User: The target is a transglycosylase SLT domain-containing protein from Crenothrix polyspora, possibly just one domain, and the binder is a nanobody.

Target: MNRLSIVKTLLLAIIVGHTAPLYAFVPSGYQWVARQSQVPEHYFYGIALNESGKRLANKDYRPWPWTLNVEGKAYFYPTRKACHRALTGFLGQGKTIIDIGLMQVNWHYHHDKLGNPWQALDPYFNLHVGARILRHEYDKTHDWFQAVGRYHSPGQLSGQKQRATNYANNVFKRLARLRQRS

Starting nanobody: QVQLQESGGGLVQAGGSLRLSCAASGHTSRIKAVGWFRQAPGKEREFVGAITFIRDITSYADSVKDRFTISRDNAKNTVYLEMNNLKPEDTAVYYCAAIVLTEESLATLGAEIYWGQGTQVTVSS

The predicted pose of the binder on its target:
């Protein structure tokens, strides 16, 4: 299957609401947002899993929308209201280095894109903002591996580039495992 | 739970303009975005553009950027596609679609996507 076939597959999945997704492991909401922002759906979903993935009681592993990372520490909340209360509490303490939601969009660096804390937690809007950030990194690099890495670590310093490479490797390794199961 | 009806299609000369409407009814408060799609004869359905209801952010396919504009009138539950400088290549059936996402539907069940019936746009040379 070539690159052209991947694009055709994405288009087909969008137009039929009850058909299987192009990649069986990518939920239709991620397919829609990925198409809207012109990013590959599987890279997009792989980032969401890497950023906010949570093992559930039923053993499913999925992105969790009520997820914060505050200065490097991860917090998972059972509800949007609980997550929002925590987020506003951290912001009130003056903490602004906070990754928010399904795509772990950083408040400090992307505040202008996120609106208010409640909007930042909206699952669709959080996905939409994340997809646009990923697309922006692709527009700079014209390489999806580099774009995925730069989603996490966009800087030019050697340590930042190494973190970007490590991140991209982790996402692509996860995608390889998911494709083997599908 | 959400019903969509397109209108405003028709026949127009190349270089002309049309404005499509997508009227929503039912449980419209749950809609997160409305997208426009089109299907030309012999081609697969393709994305045209969308408006995200939070902050009314629009996005467009490259082929229609700068010629098409998406807007909405929240009071009328209607999203518009204003098409300018139309070309024969824009000839297609145009569909609107609405997406409803909950935390459950994103992670486990996928999105609920509701489609309109479509409206024909024909651009003559």
């Amino acid at each position: 299957m070539n690159r052209l076939s991947i694009v055709k597959t994405l288009l087909l999945a969008i137009i039929v609401g009850h058909t299987a997704p192009l990649y069986a492991f990518v939920p239709s909401g991620y397919q829609w947002v990925a198409r809207q922002s012109q990013v590959p759906e599987h890279y997009f979903y792989g980032i969401a899993l890497n950023e906010s993935g949570k093992r559930l009681a039923n053993k499913d592993y999925r992105p969790w929308p009520w997820t914060l990372n505050v200065e490097g520490k991860a917090y998972f909340y059972p509800t949007r209201k609980a997550c929002h209360r925590a987020l506003t509490g951290f912001l009130g303490q003056g903490k602004t280095i906070i990754d928010i939601g399904l795509m772990q969009v950083n408040w400090h660096y992307h505040h202008d894109k996120l609106g208010n804390p409640w909007q930042a937690l909206d699952p669709y809007f959080n996905l939409h903002v994340g997809a646009r950030i990923l697309r922006h990194e692709y527009d700079k690099t014209h390489d999806w591996f580099q774009a995925v890495g730069r989603y996490h670590s966009p800087g030019q310093l050697s340590g930042q580039k190494q973190r970007a490479t490590n991140y991209a490797n982790n996402v692509f390794k996860r995608l390889a495992r998911l494709r083997q199961r599908s | 739970q959400v019903q969509l009806q397109e209108s405003g299609g028709g026949l127009v000369q190349a270089g002309g303009s049309l404005r499509l409407s997508c009227a929503a009814s039912g449980h419209t408060s749950r809609i997160k975005a409305v997208g426009w799609f089109r299907q030309a004869p012999g081609k697969e359905r393709e994305f045209v553009g969308a408006i995200t209801f939070i902050r009314d952010i629009t996005s467009y396919a490259d082929s229609v950027k700068d010629r098409f504009t998406i807007s909405r009138d929240n009071a009328k539950n209607t999203v518009y596609l204003e098409m300018n400088n139309l070309k024969p290549e824009d000839t297609a059936v145009y569909y609107c679609a609405a997406i409803v996402l909950t935390e459950e539907s994103l992670a486990t069940l996928g999105a609920e996507i509701y489609w309109g019936q479509g409206t024909q746009v024909t651009v003559s040379s």

Where is the site?

Expert: It is largely helical, spanning target Ser28 to Gln36 and Asp122 to Arg132, plus neighbouring segments. Numbering is sequential along each chain, not by an antibody scheme. All structures and outcomes here are computed, with no experiment behind them.

User: What does p.Thr52Val do in the binder's CDR2?

Expert: It is predicted to destabilize the complex greatly. Thr52 hydrogen-bonds to target Gln36 and touches Tyr124. Valine is similar in shape but lacks the hydroxyl, which may be why no reliable pose emerges.

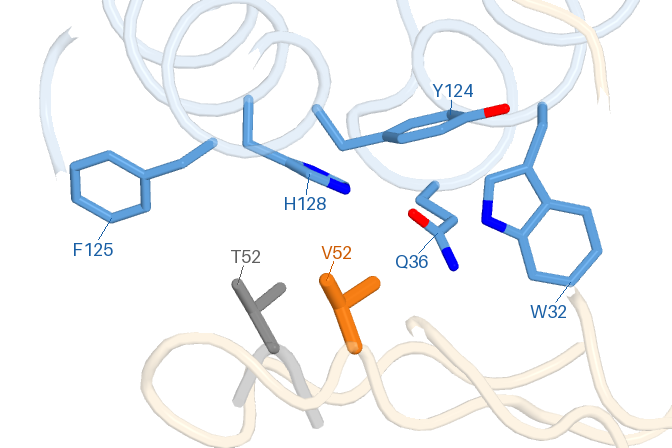
The p.Thr52Val change (old side chain gray, new orange) with target Trp32, Gln36, Tyr124, Phe125 and His128 (blue). Throughout, dashed lines are the polar contacts of just the one model drawn; the text follows the consensus of the predictions, so the two can differ.

User: And p.Ile99Val in CDR3?

Expert: Predicted affinity falls sharply. Ile99 lies against target Trp32 and Tyr124, and one carbon less may leave that space underfilled, though the pose is too uncertain to tell.

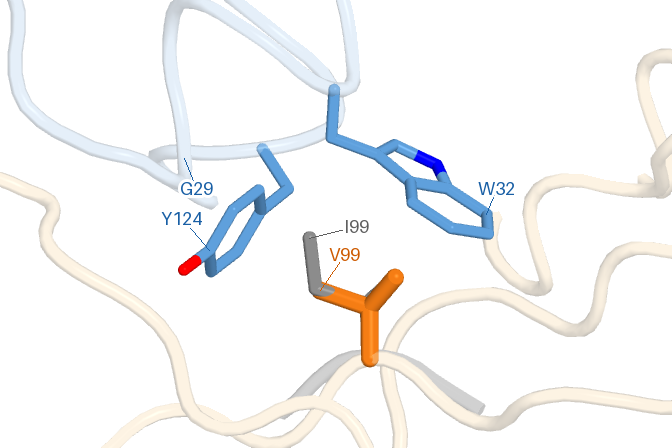
The p.Ile99Val change with target Gly29, Trp32 and Tyr124.

User: What about p.Thr52Val + p.Ile57Val?

Expert: The pair is predicted to be strongly deleterious. Ile57, also in CDR2, originally contacts target Phe125 and His128. No dependable pose forms, but Val52 alone does that too, so Val57 cannot be judged.

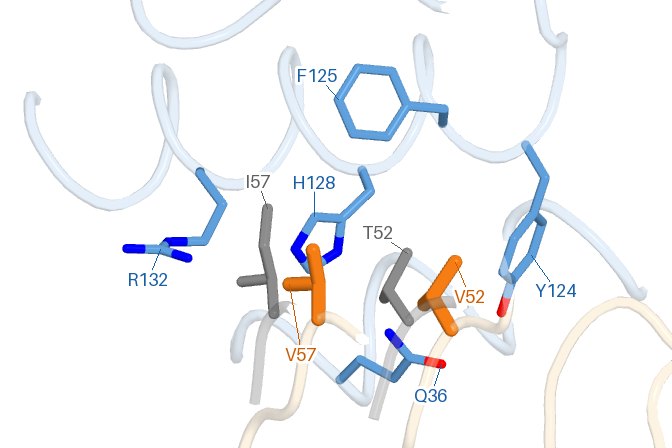
The p.Thr52Val + p.Ile57Val changes with target Gln36, Tyr124, Phe125, His128 and Arg132.

User: How does p.Ala107Pro fare in CDR3?

Expert: It is predicted to stabilize the complex, making this candidate the current lead. Alanine only grazes target Arg62 and Pro63, whereas proline rests against Trp64 and may stiffen the loop. Binder Thr52 gains a hydrogen bond to target His128 and binder Leu109 reaches target Leu102, although binder Ser59 loses a bond to Gln36.

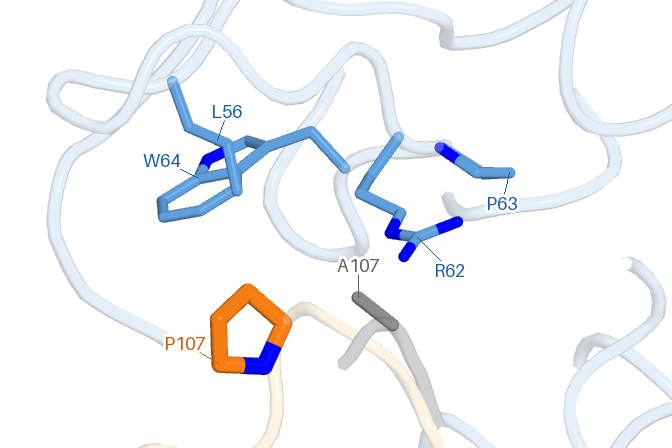
The p.Ala107Pro change with target Leu56, Arg62, Pro63 and Trp64.

User: What happens with p.Lys32His in CDR1?

Expert: Predicted affinity drops steeply. Histidine keeps the contact with target Tyr124 and avoids lysine's like-charge approach to Arg80, but gives up the salt bridge to Asp122. That loss may contribute, since histidine is shorter and mostly uncharged.

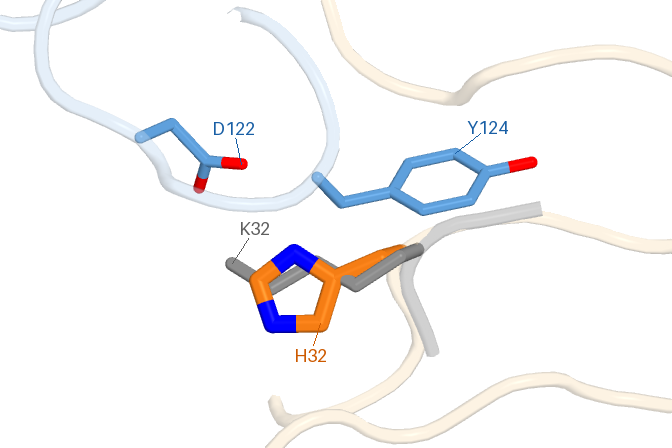
The p.Lys32His change with target Asp122 and Tyr124.

User: And p.Glu103Leu + p.Leu109Ile, both in CDR3?

Expert: Together they are predicted to destabilize the complex severely. Glu103 only brushes target Trp66, and Leu103 finds no lasting partner. Ile109 keeps the backbone bond to target Gly29 and contacts with Tyr30 and Leu102, but loses Pro123 and Leu127. Binder Ile99 also leaves Tyr124. Branching nearer the backbone may fit poorly at 109, but neither change is isolated.

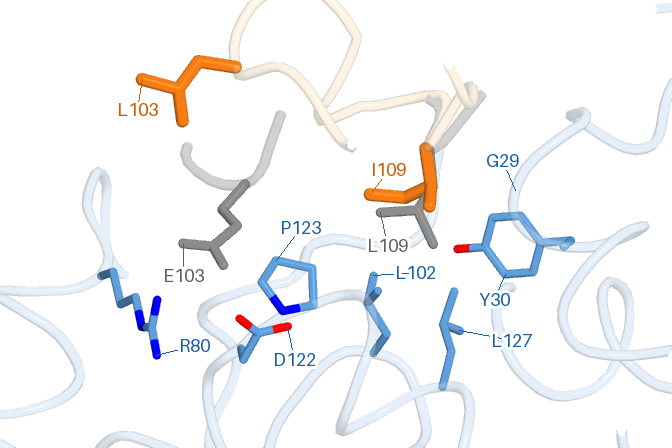
The p.Glu103Leu + p.Leu109Ile changes with target Gly29, Tyr30, Arg80, Leu102, Asp122, Pro123 and Leu127.

User: What does p.Thr52Val do on the current lead?

Expert: It is predicted to be deleterious. Valine still sits against target Tyr124 and His128 but cannot make threonine's hydrogen bonds to Gln36 and His128, suggesting that shape alone is not enough.

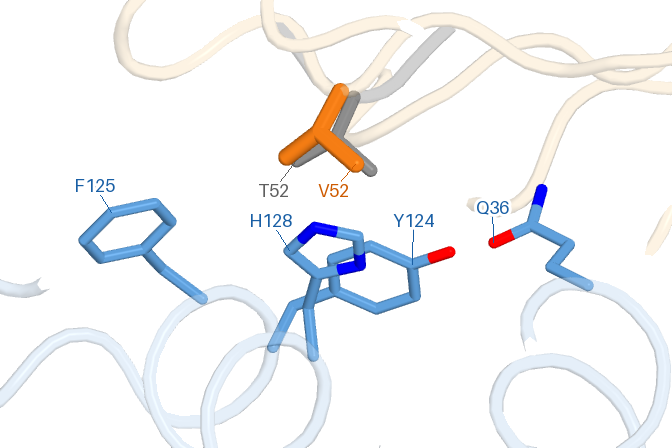
The p.Thr52Val change with target Gln36, Tyr124, Phe125 and His128.

User: How about p.Ser59Thr + p.Ile99Phe?

Expert: Predicted affinity falls. In CDR2, Ser59 bonds to the backbone of target Gln36, and threonine also bonds to that residue. Phe99 adds target Gly29 to isoleucine's partners, yet binder Thr52 loses its bond to His128. The ring may nudge the interface, though either change could be responsible.

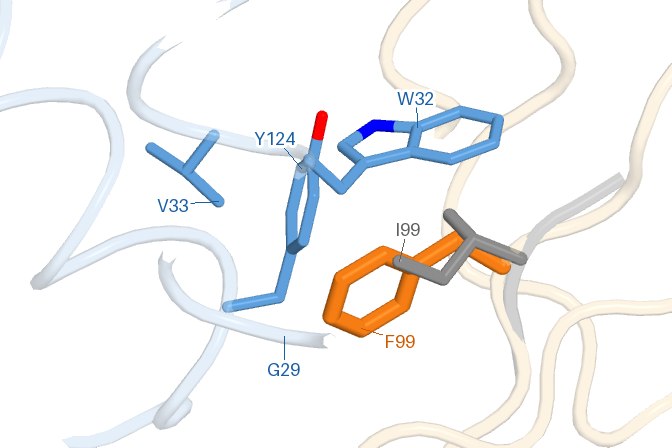
The p.Ile99Phe change with target Gly29, Trp32, Val33 and Tyr124.

User: What about p.Arg30Asp in CDR1?

Expert: The change is predicted to be beneficial and joins Pro107 in the current lead. Neither side chain touches the target consistently, so contacts don't explain it. Longer-range effects of the reversed charge are one possibility.

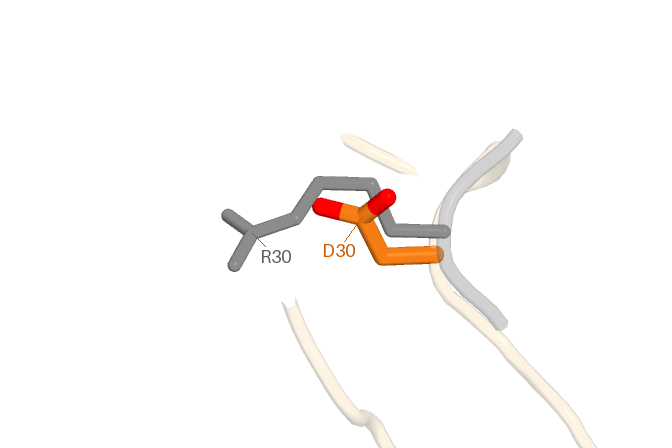
The p.Arg30Asp change, with no target residue near enough to draw.

User: And p.Lys32His on this background?

Expert: Here it is predicted to be neutral, and Lys32 stays. Histidine again keeps target Tyr124 and loses the Asp122 salt bridge, so that loss cannot by itself explain the earlier drop. Its cost seems to depend on the surrounding sequence.

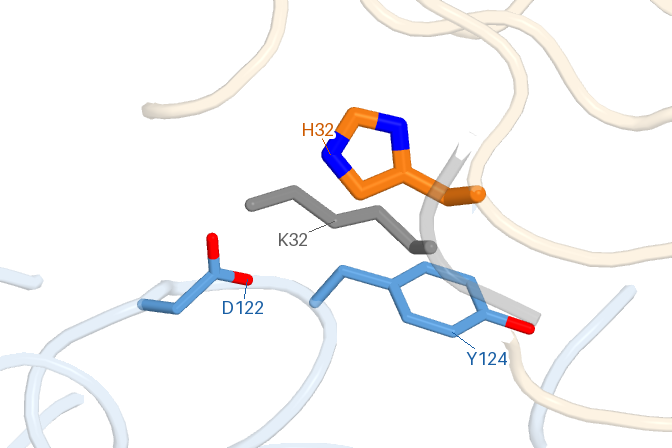
The p.Lys32His change with target Asp122 and Tyr124.

User: What does p.Arg55His do in CDR2?

Expert: Predicted affinity falls a long way. Arg55 hydrogen-bonds to the backbone of target Asp112 and Lys113 and lies along Gly115 and Phe125. Histidine probably lacks the reach, and it yields no trustworthy pose.

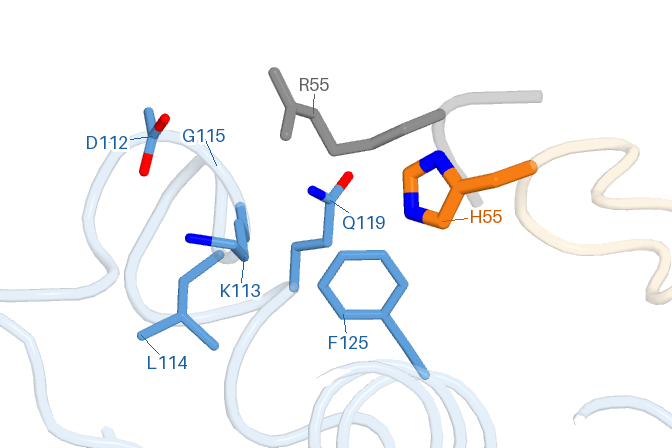
The p.Arg55His change with target Asp112, Lys113, Leu114, Gly115, Gln119 and Phe125.

User: How does p.Ile57Val + p.Gly110Glu fare?

Expert: Predicted affinity rises, and both enter the current lead. Val57 keeps isoleucine's contact with target His128, while Glu110 in CDR3, like glycine, only skims Pro27 and Ser28. Binder Ser59 picks up a bond to the Gln36 backbone. These small differences leave the gain largely unexplained, and neither change can take sole credit.

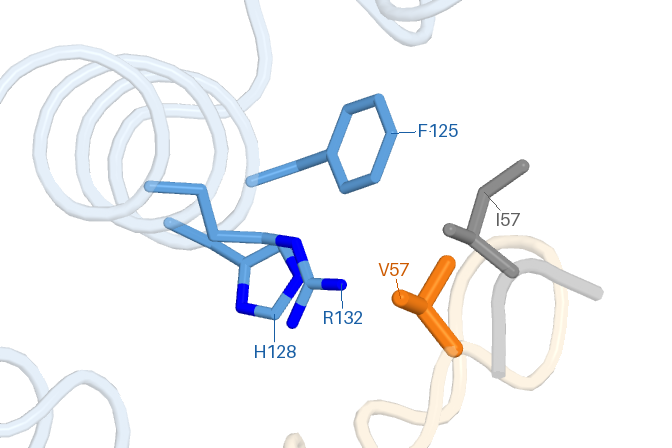
The p.Ile57Val change with target Phe125, His128 and Arg132.

User: What about p.Ile99Tyr?

Expert: It is predicted to be highly deleterious. Tyrosine keeps target Trp32 and gains Gly29 but loses Tyr124. Binder Lys32 loses its salt bridge, Thr52 its bond to target Gln36, and Arg45 its backbone bond to target Arg35. The bulky ring plausibly displaces the surrounding interface.

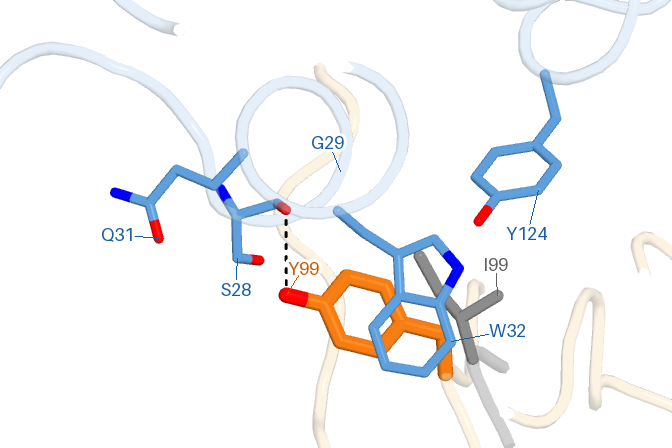
The p.Ile99Tyr change with target Ser28, Gly29, Gln31, Trp32 and Tyr124.

User: And p.Thr52Asn + p.Ile99Phe?

Expert: This candidate is predicted to destabilize the complex heavily. Asn52 bonds to target Tyr124 and His128 instead of Gln36 and His128, and Phe99 trades Tyr124 for Gly29. The pose shifts, breaking the Asp122 salt bridge and separating binder Phe37 from target Trp32. Crowding at 99 would fit the tyrosine result, but Asn52 may contribute.

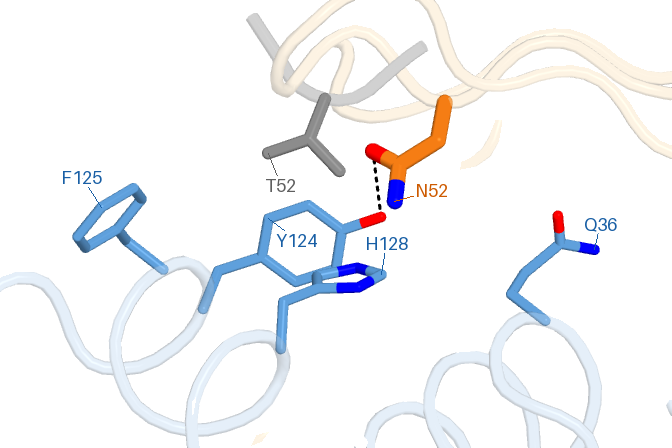
The p.Thr52Asn change with target Gln36, Tyr124, Phe125 and His128.

User: What does p.Thr58Pro do in CDR2?

Expert: Predicted affinity is essentially unchanged, so Thr58 stays. Its bond to target Arg132 uses the backbone and survives with proline, which may explain the tolerance, although binder Ser59 loses its bond to Gln36.

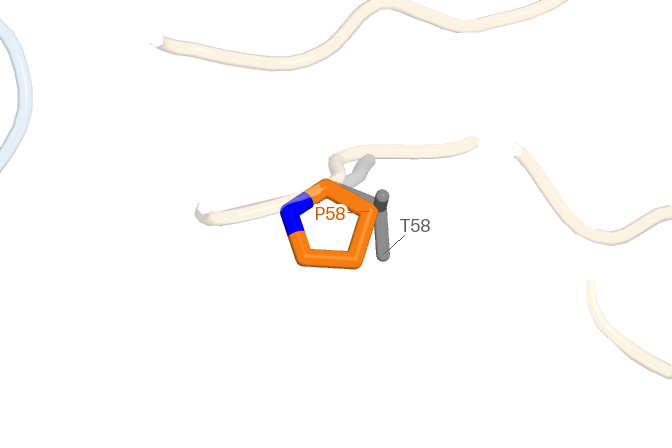
The p.Thr58Pro change, with no target residue near enough to draw.

User: Which design is best overall?

Expert: The one carrying p.Arg30Asp + p.Ile57Val + p.Ala107Pro + p.Gly110Glu. Its predicted affinity is far above the start's, and its interface is modelled confidently, with Pro107 now against target Trp66.

Final nanobody: QVQLQESGGGLVQAGGSLRLSCAASGHTSDIKAVGWFRQAPGKEREFVGAITFIRDVTSYADSVKDRFTISRDNAKNTVYLEMNNLKPEDTAVYYCAAIVLTEESLPTLEAEIYWGQGTQVTVSS

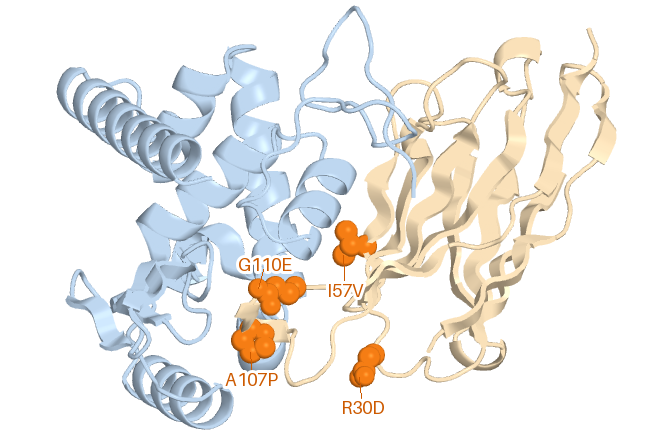
The final complex, with the target pale blue, the binder pale orange and changed side chains as orange spheres.

User: What does this target want from a binder?

Expert: The predictions favor a closely sized aliphatic residue, Ile99, against target Trp32 and Tyr124, and a small hydroxyl residue, Thr52, bonding to target Gln36 and His128. They favor long Arg55 reaching the backbone of target Asp112 and Lys113, and proline at binder 107. Leu109, against target Tyr30, Pro123 and Leu127, looks worth keeping, though it is never changed alone. Binder Asp30 helps for unclear reasons, Val57 and Glu110 are supported only as a pair, and the value of Lys32's salt bridge depends on context. The predictions argue against shrinking binder 99 or making it aromatic, removing the hydroxyl at 52, and replacing Arg55 with histidine.